# A minibinder against a class I SAM-dependent methyltransferase

A histidine sits midway along the helical face that forms this site, with aromatic residues to one side and a methionine and two arginines to the other. The target is a class I SAM-dependent methyltransferase from Enterobacterales, and the binder is an 87-residue minibinder. All structures and binding effects here are computational predictions, with no experimental measurements behind them.

Target sequence: MLSQEACTKYNDFVQKYQRHIYPMLAARMQRMLSGCDVSRALDLGIGPGDLTVFFAQKNCSQIDGLDINPCMLDLAREKIASFDLTERVKLVQGDVHSLPYPDASFDLIFSYSCFHHWEDPVLGLQECGRVLKEGGCCTWSIPIRM

Starting binder: QKFFDVNRLKKLKEYSYQLLKSDSSDVEEIKEPLKTVSPGSTVDEIAEVIKELSEIYQKSKLSSESKEIMEEILEKLQMYIYKLINQ

Here is the predicted structure of the unmutated complex.
């Protein structure tokens, strides 16, 4: 788990080298959801919160932002507040291997650059399937194609 | 361990060529940023190209086809940054 200093350095990296991709990612995600009614979404591994902010600007969904690292949640909290999204985004500390949600909680689960850090990808995917509503949508943005 | 992939840069330039064939004025603005991308480009230079193309993507009225091509270009450039940083 990253320290507060390491989380700050990661956020500096995101702001310098990654932030400009997020408007496209959010727009593409919204287009892929054409015809899907998304009232509640989960950002799995929210990190500093950039994707959630841009996605929230394109829809009216209630969004849960989950991360195991409380330092990331602190950064996300600041980001969410600066865009006046505190009533629409709920931040939750949690582990993808045991999501703190009932079955069928979300219409959409999305994640950017998170999947390859899971210790047990099968269990994590099972938890995603469990908390996703029947007919719900799941989108993965895996930036590393190696 | 991933090496700089000259084939990915060639594909990026091929995508830009497809956009250059378009009669849409929207795609003319991408020519100058894309010309600066080369095997010798630094992470900072690639990041600036991404910023410029993202602004064009957000401002321009793009056809669905052009939009998809720009999305591929942006994603490949972002992947290129990750490869350069992880060398």
């Amino acid at each position: 788990m990253l320290s507060q200093e390491a989380c700050t350095k990661y956020n500096d990296f995101v702001q310098k080298y990654q932030r400009h991709i997020y408007p496209m990612l959010a727009a593409r995600m919204q287009r892929m959801l054409s015809g899907c009614d998304v009232s509640r979404a989960l950002d799995l591994g929210i990190g500093p919160g950039d994707l959630t902010v841009f996605f929230a600007q394109k829809n009216c969904s209630q969004i849960d932002g989950l991360d195991i690292n409380p330092c990331m949640l602190d950064l996300a909290r600041e980001k969410i507040a600066s865009f006046d999204l505190t009533e629409r985004v709920k931040l939750v500390q949690g582990d993808v291997h045991s999501l703190p949600y009932p079955d069928a909680s979300f219409d959409l689960i999305f994640s950017y650059s998170c999947f390859h850090h899971w210790e047990d990808p099968v269990l994590g995917l099972q938890e995603c399937g469990r908390v996703l509503k029947e007919g719900g949508c799941c989108t993965w943005s895996i930036p590393i194609r190696m | 361990q991933k090496f700089f992939d000259v084939n990915r840069l060639k594909k990026l330039k091929e995508y830009s060529y497809q956009l250059l064939k378009s009669d849409s004025s929207d795609v003319e603005e991408i020519k100058e940023p894309l010309k600066t991308v080369s095997p010798g480009s630094t992470v900072d230079e690639i990041a600036e190209v991404i910023k410029e193309l993202s602004e064009i993507y957000q401002k321009s009225k793009l056809s669905s086809e052009s939009k998809e091509i720009m999305e591929e270009i942006l994603e490949k450039l972002q992947m290129y940054i990750y490869k350069l940083i992880n060398q």

The binder meets the target with helices 3 and 4. Each round mutates the baseline, the best design so far, and is compared with it. Mutations are always in the binder.

## The central helix contacts

Round 1 makes Q78→Y in helix 4, which is predicted to be very harmful. Tyrosine still lies against target Q18 and I21 but lacks glutamine's hydrogen bond to the target's Y17 backbone. Binder Y82 also loses its bonds to target Q18 and Y112, and binder I50 leaves target H20, suggesting that the rigid ring disturbs the wider fit.

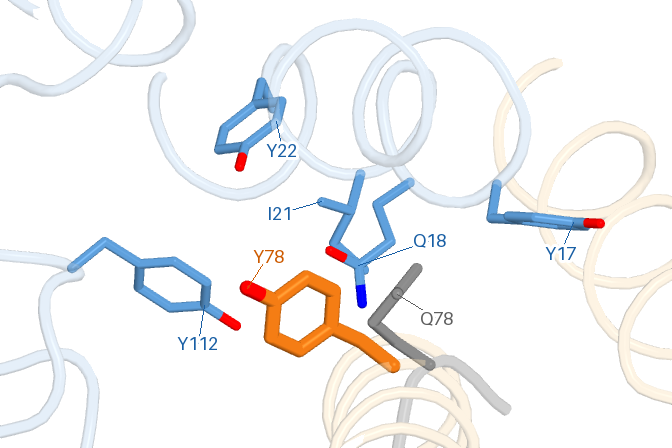
Q78→Y near target Y17, Q18 and I21, with the old side chain in gray, the new one in orange and target residues in blue. Here and below, any dashes link polar atoms that lie close in one sampled model; the text follows the consensus of the predictions, so the two can differ.

Round 2 combines K51→R, S54→Q, L74→F and M79→V, and the set is predicted to be severely harmful. The binder no longer docks convincingly. The original residues meet target H20 (from 51 and 54), I21 and M24 (from 74), and P143 and I144 (from 79). Three replacements are larger, so crowding is plausible, but none can be singled out.

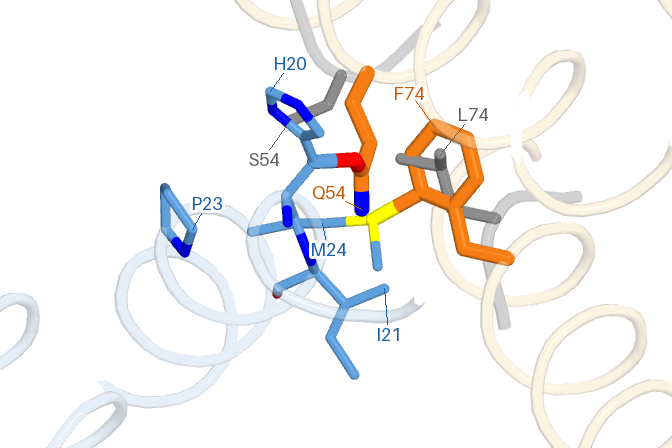
S54→Q and L74→F beside target H20, I21, P23 and M24.

In round 3, Q78→M is predicted to be harmless, and the baseline stays. Methionine gives up the backbone hydrogen bond but rests against target F13, Y17, Q18 and I21. A flexible nonpolar chain may compensate where tyrosine cannot. Binder Y82 again loses its bond to target Y112, so that loss alone does not explain round 1.

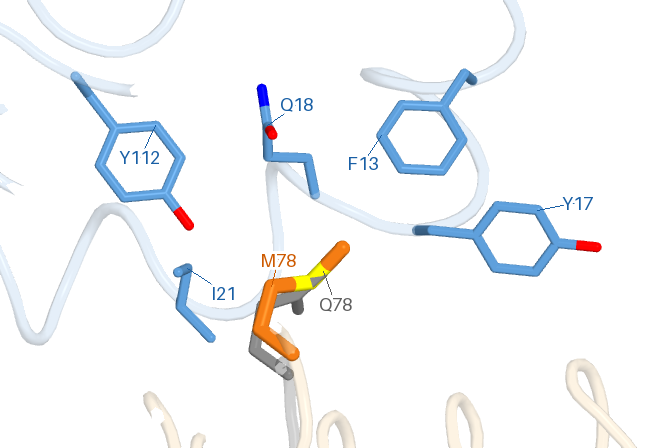
Q78→M among target F13, Y17, Q18 and I21.

## Helix 3 and the arginine edge

Q58→V, in round 4, is predicted to be helpful and enters the baseline. Both side chains touch target P23, whose nonpolar ring probably suits valine better. Other binder residues gain contacts: I50 reaches target I21, S54 bonds to the M24 backbone, and Y57 bonds to R31. Helix 3 appears to seat more closely.

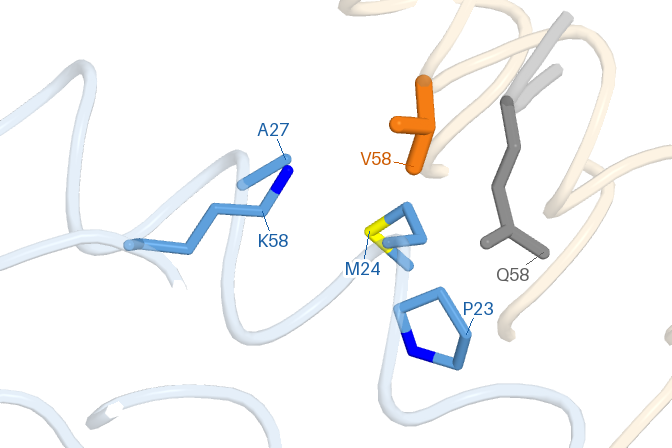
Binder Q58→V near target P23, M24 and A27.

Round 5 tries K51→T, with a strongly harmful predicted effect. Threonine hydrogen-bonds to target H20, where lysine lay against it. Meanwhile binder D44, S54 and Y82 lose bonds to target Y17, the M24 backbone and Y112, respectively. The new bond seems a poor exchange for lysine's long chain.

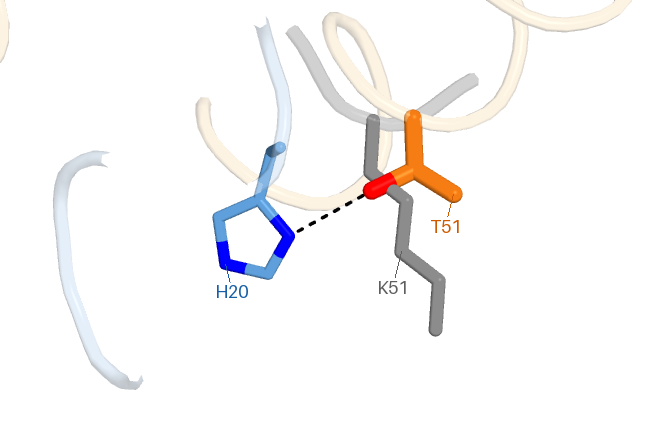
K51→T next to target H20.

Together, D44→K, S54→I, E71→F and L74→K are predicted to be very harmful in round 6. No reliable binding mode emerges. The set removes side chains that bond to target Y17, the H20 and M24 backbone, and R28 and R31. It also puts a charge where leucine covered target I21 and M24. Any of these could contribute.

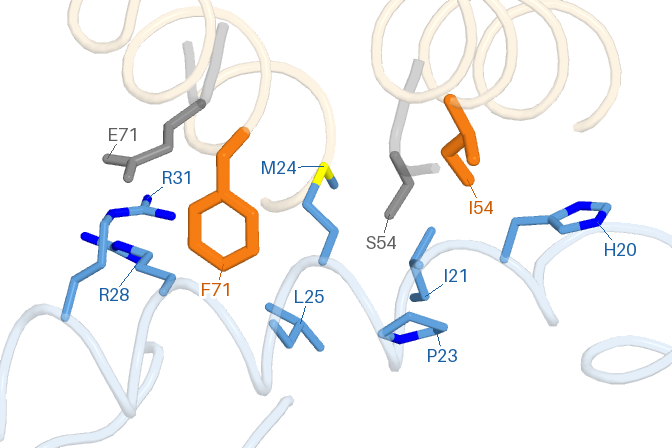
E71→F and S54→I along target H20, M24, R28 and R31.

Round 7 tests E71→M alone, and the prediction is again severely harmful. Glutamate lies against target M24 and R28 and forms salt bridges with R28 and R31, whereas the methionine variant has no dependable docked structure. The negative charge probably anchors this edge.

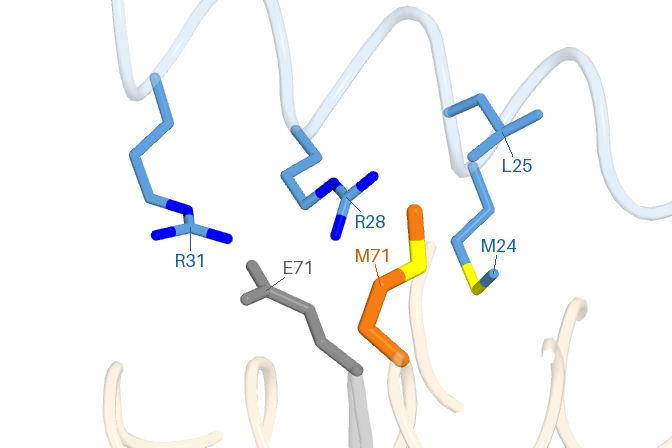
E71→M facing target M24, R28 and R31.

For round 8, K51→R, Y57→H, E75→S and N86→T are jointly predicted to be highly harmful. Arginine keeps the contact with target H20, and position 86 stays off the interface. Histidine retains target M24 but loses A27 and the bond to R31, while serine gives up the R28 salt bridge. A weaker hold on the arginines is a likely cause, though binder D44 and Y82 lose hydrogen bonds too.

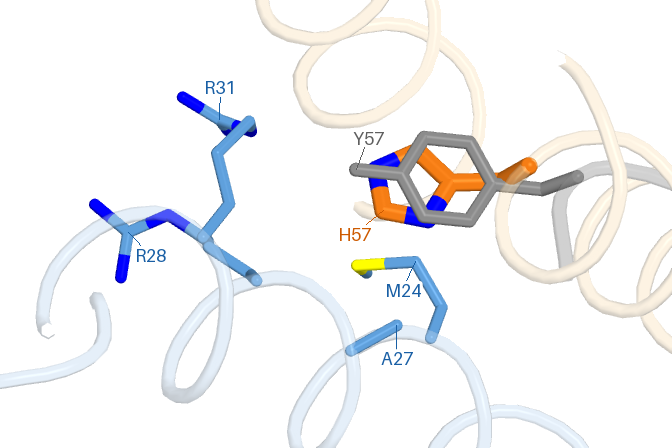
Y57→H near target M24, A27, R28 and R31.

K67→Y is predicted to be harmless in round 9 and is not kept. It replaces a positive charge near target R31 with a ring resting on that arginine. Any relief from repulsion may be offset elsewhere, as binder D44 and Y82 lose their bonds to target Y17 and Q18.

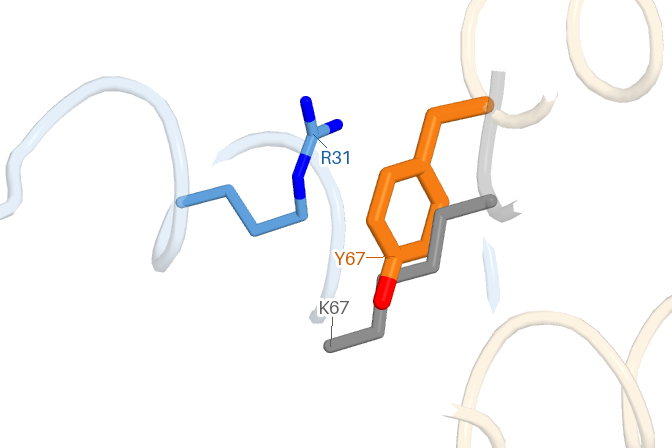
K67→Y beside target R31.

## Along helix 3, from target Y17 to R31

Round 10 brings K2→Q, V43→K, S54→V and M79→E, a combination predicted to be harmless that leaves the baseline unchanged. Position 2 is off the interface, and lysine keeps valine's contact with target Y17. V54 trades serine's backbone bonds for contact with target P23, while E79 only grazes the I144 that methionine covered. Gains and losses could be cancelling.

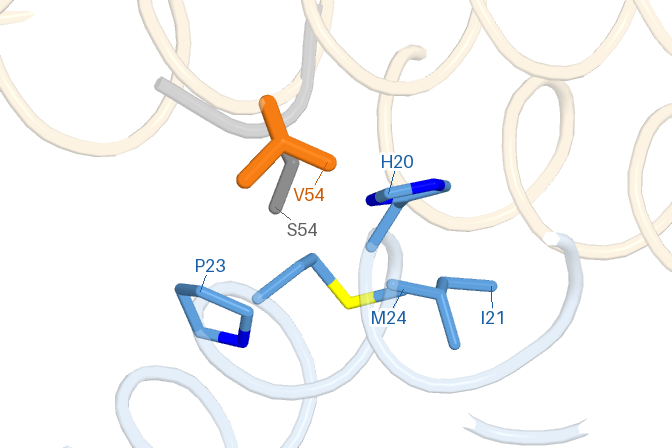
S54→V near target H20, P23 and M24.

The prediction for round 11, D44→Y, is harmful. Aspartate hydrogen-bonds to target Y17, which the new ring merely brushes. A small acid may suit this spot beside target K16, although round 9 loses the same bond without an overall cost.

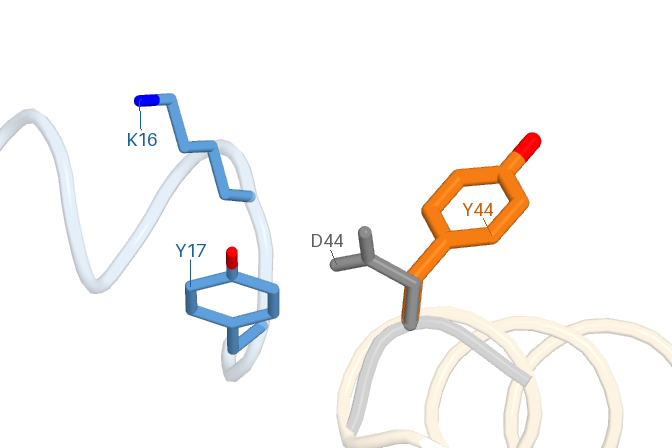
D44→Y near target K16 and Y17.

In round 12, S54→E is predicted to be very harmful. Serine's bonds to the backbone of target H20 and M24 give way to a complex with no trustworthy arrangement. A longer, charged side chain probably cannot fit so close to the target helix.

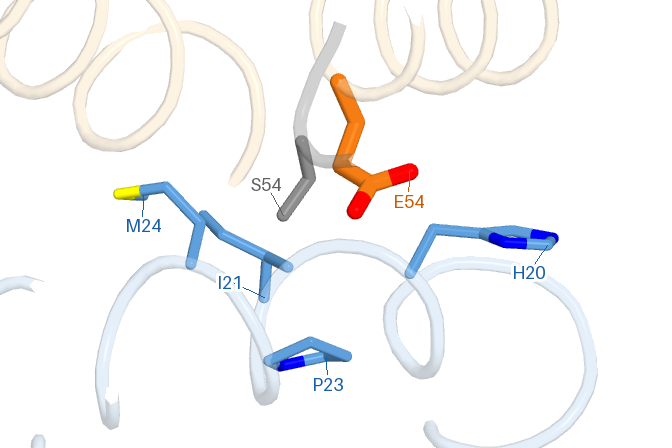
S54→E facing target H20, I21, P23 and M24.

Y57→L follows in round 13, with a large harmful effect predicted. Leucine keeps target M24 but loses A27 and the R31 hydrogen bond, and binder I50 comes away from target H20 and I21. New contacts from binder E75 to target L25 and S141 apparently do not compensate. As with histidine, the shorter side chain seems unable to span M24 and R31.

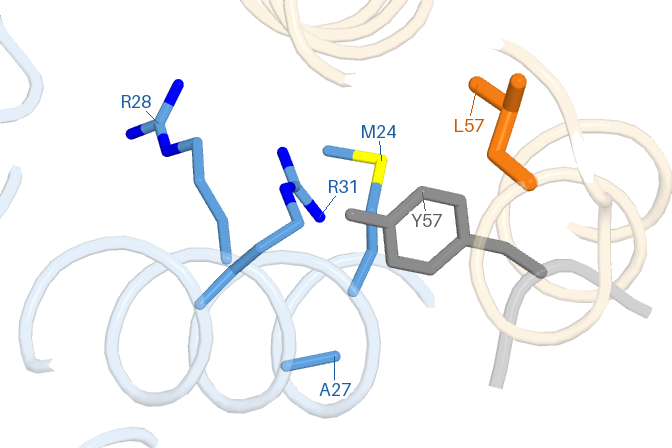
Y57→L beside target M24, A27 and R31.

Round 14 joins R8→L, L12→V, I46→V and S54→T. The set is predicted to be helpful, and all four enter the baseline. Only position 54 touches the target: threonine keeps the H20 backbone bond, drops the one to M24 and adds contact with P23. Its hydroxyl and methyl may combine the merits of serine and valine, but the other mutations could contribute through the binder's fold.

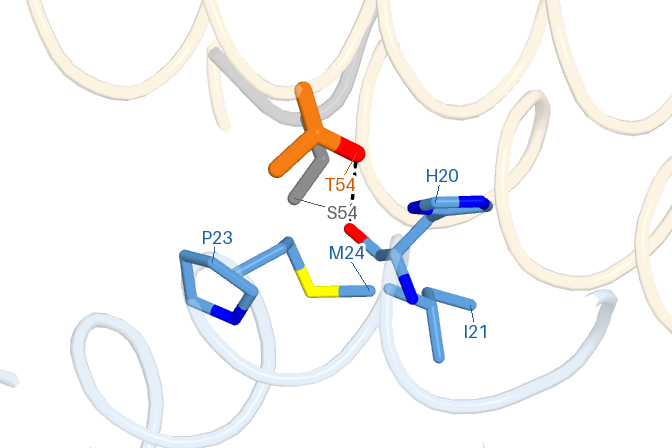
S54→T against target H20, P23 and M24.

## Helix 4 and the flanks of the site

I81→V, in round 15, is predicted to be harmless and is not carried forward. Valine settles against target Y17, which isoleucine only skims, while binder M79 and Y82 lose touch with target I144. The exchange appears roughly even.

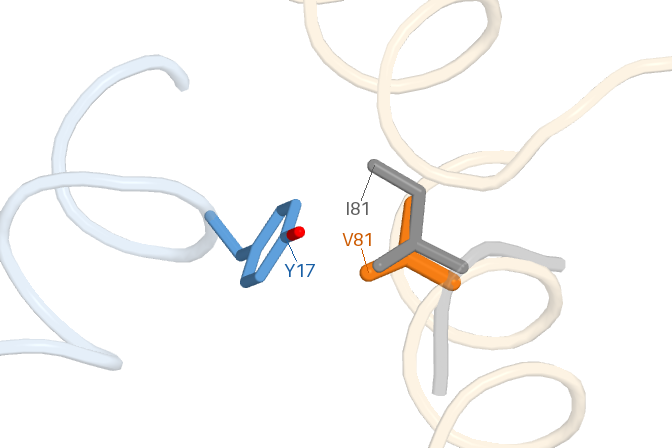
I81→V next to target Y17.

Round 16 makes Y57→I, E71→Y, E75→D and I85→Y, together predicted to be strongly harmful. The binder shifts on the target. I57 loses the bond to target R31, Y71 replaces the R31 salt bridge with a hydrogen bond, and the shorter D75 no longer pairs with R28. Y85 adds target K9 to its F13 and Y17 contacts. Losing the salt bridges may drive the shift, but no mutation is isolated.

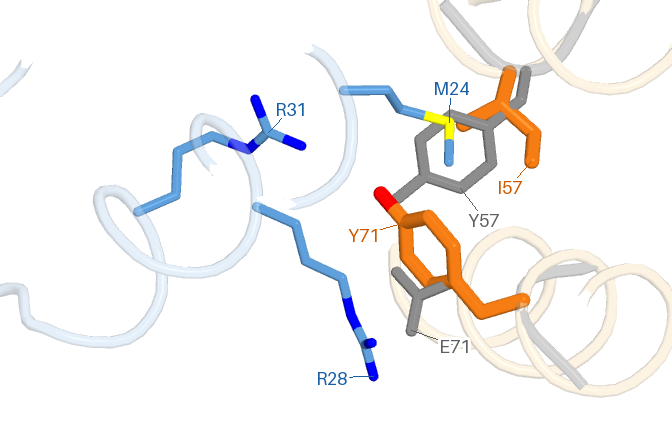
E71→Y and Y57→I near target M24, R28 and R31, with the old binder laid onto the new pose.

Round 17 applies K67→Y to the updated baseline, where it is predicted to be harmful. Tyrosine again rests on target R31, and binder A47 leaves target Y17 while several other contacts form. The contacts do not clearly explain the result. Lysine hardly reaches R31 in this baseline, so there may be less repulsion to relieve than in round 9.

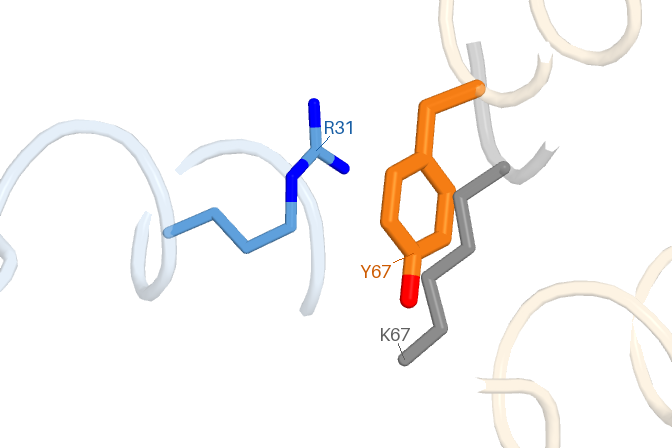
K67→Y near target R31 in the updated baseline.

## The complex

The best design is the one from round 14, carrying R8→L, L12→V, I46→V, S54→T and Q58→V. It is predicted to be a large improvement on the start, with a confidently modelled interface.

Final binder: QKFFDVNLLKKVKEYSYQLLKSDSSDVEEIKEPLKTVSPGSTVDEVAEVIKELTEIYVKSKLSSESKEIMEEILEKLQMYIYKLINQ

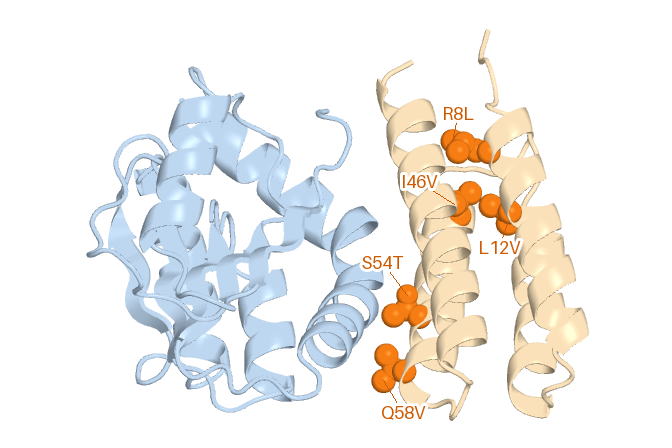
The whole final complex, with the target in pale blue, the binder in pale orange and side chains that differ from the start as orange spheres.

## What this target wants

At target R28 and R31, the predictions favor glutamates at binder 71 and 75 and a tyrosine at 57 that reaches from M24 to R31. Single mutations support E71 and Y57, while the evidence for E75 comes only from combinations.

Around target H20 and P23, they favor lysine at binder 51, a small residue such as threonine at 54, and compact, nonpolar valine at 58. Binder I50 and L74 supply nonpolar cover for target I21, though neither is tested alone.

Toward target F13, Y17 and Q18, the models prefer aspartate to tyrosine at binder 44 and accept glutamine or methionine at 78. Binder Y82 and I85 cover target F13 in the final model, and positions 43, 79 and 81 appear to allow some variation.

The predictions argue against removing the acids that face the arginines, shortening binder 51 or 57, placing a long or charged side chain at 54, and adding tyrosine at 44, 78 or, in the final design, 67.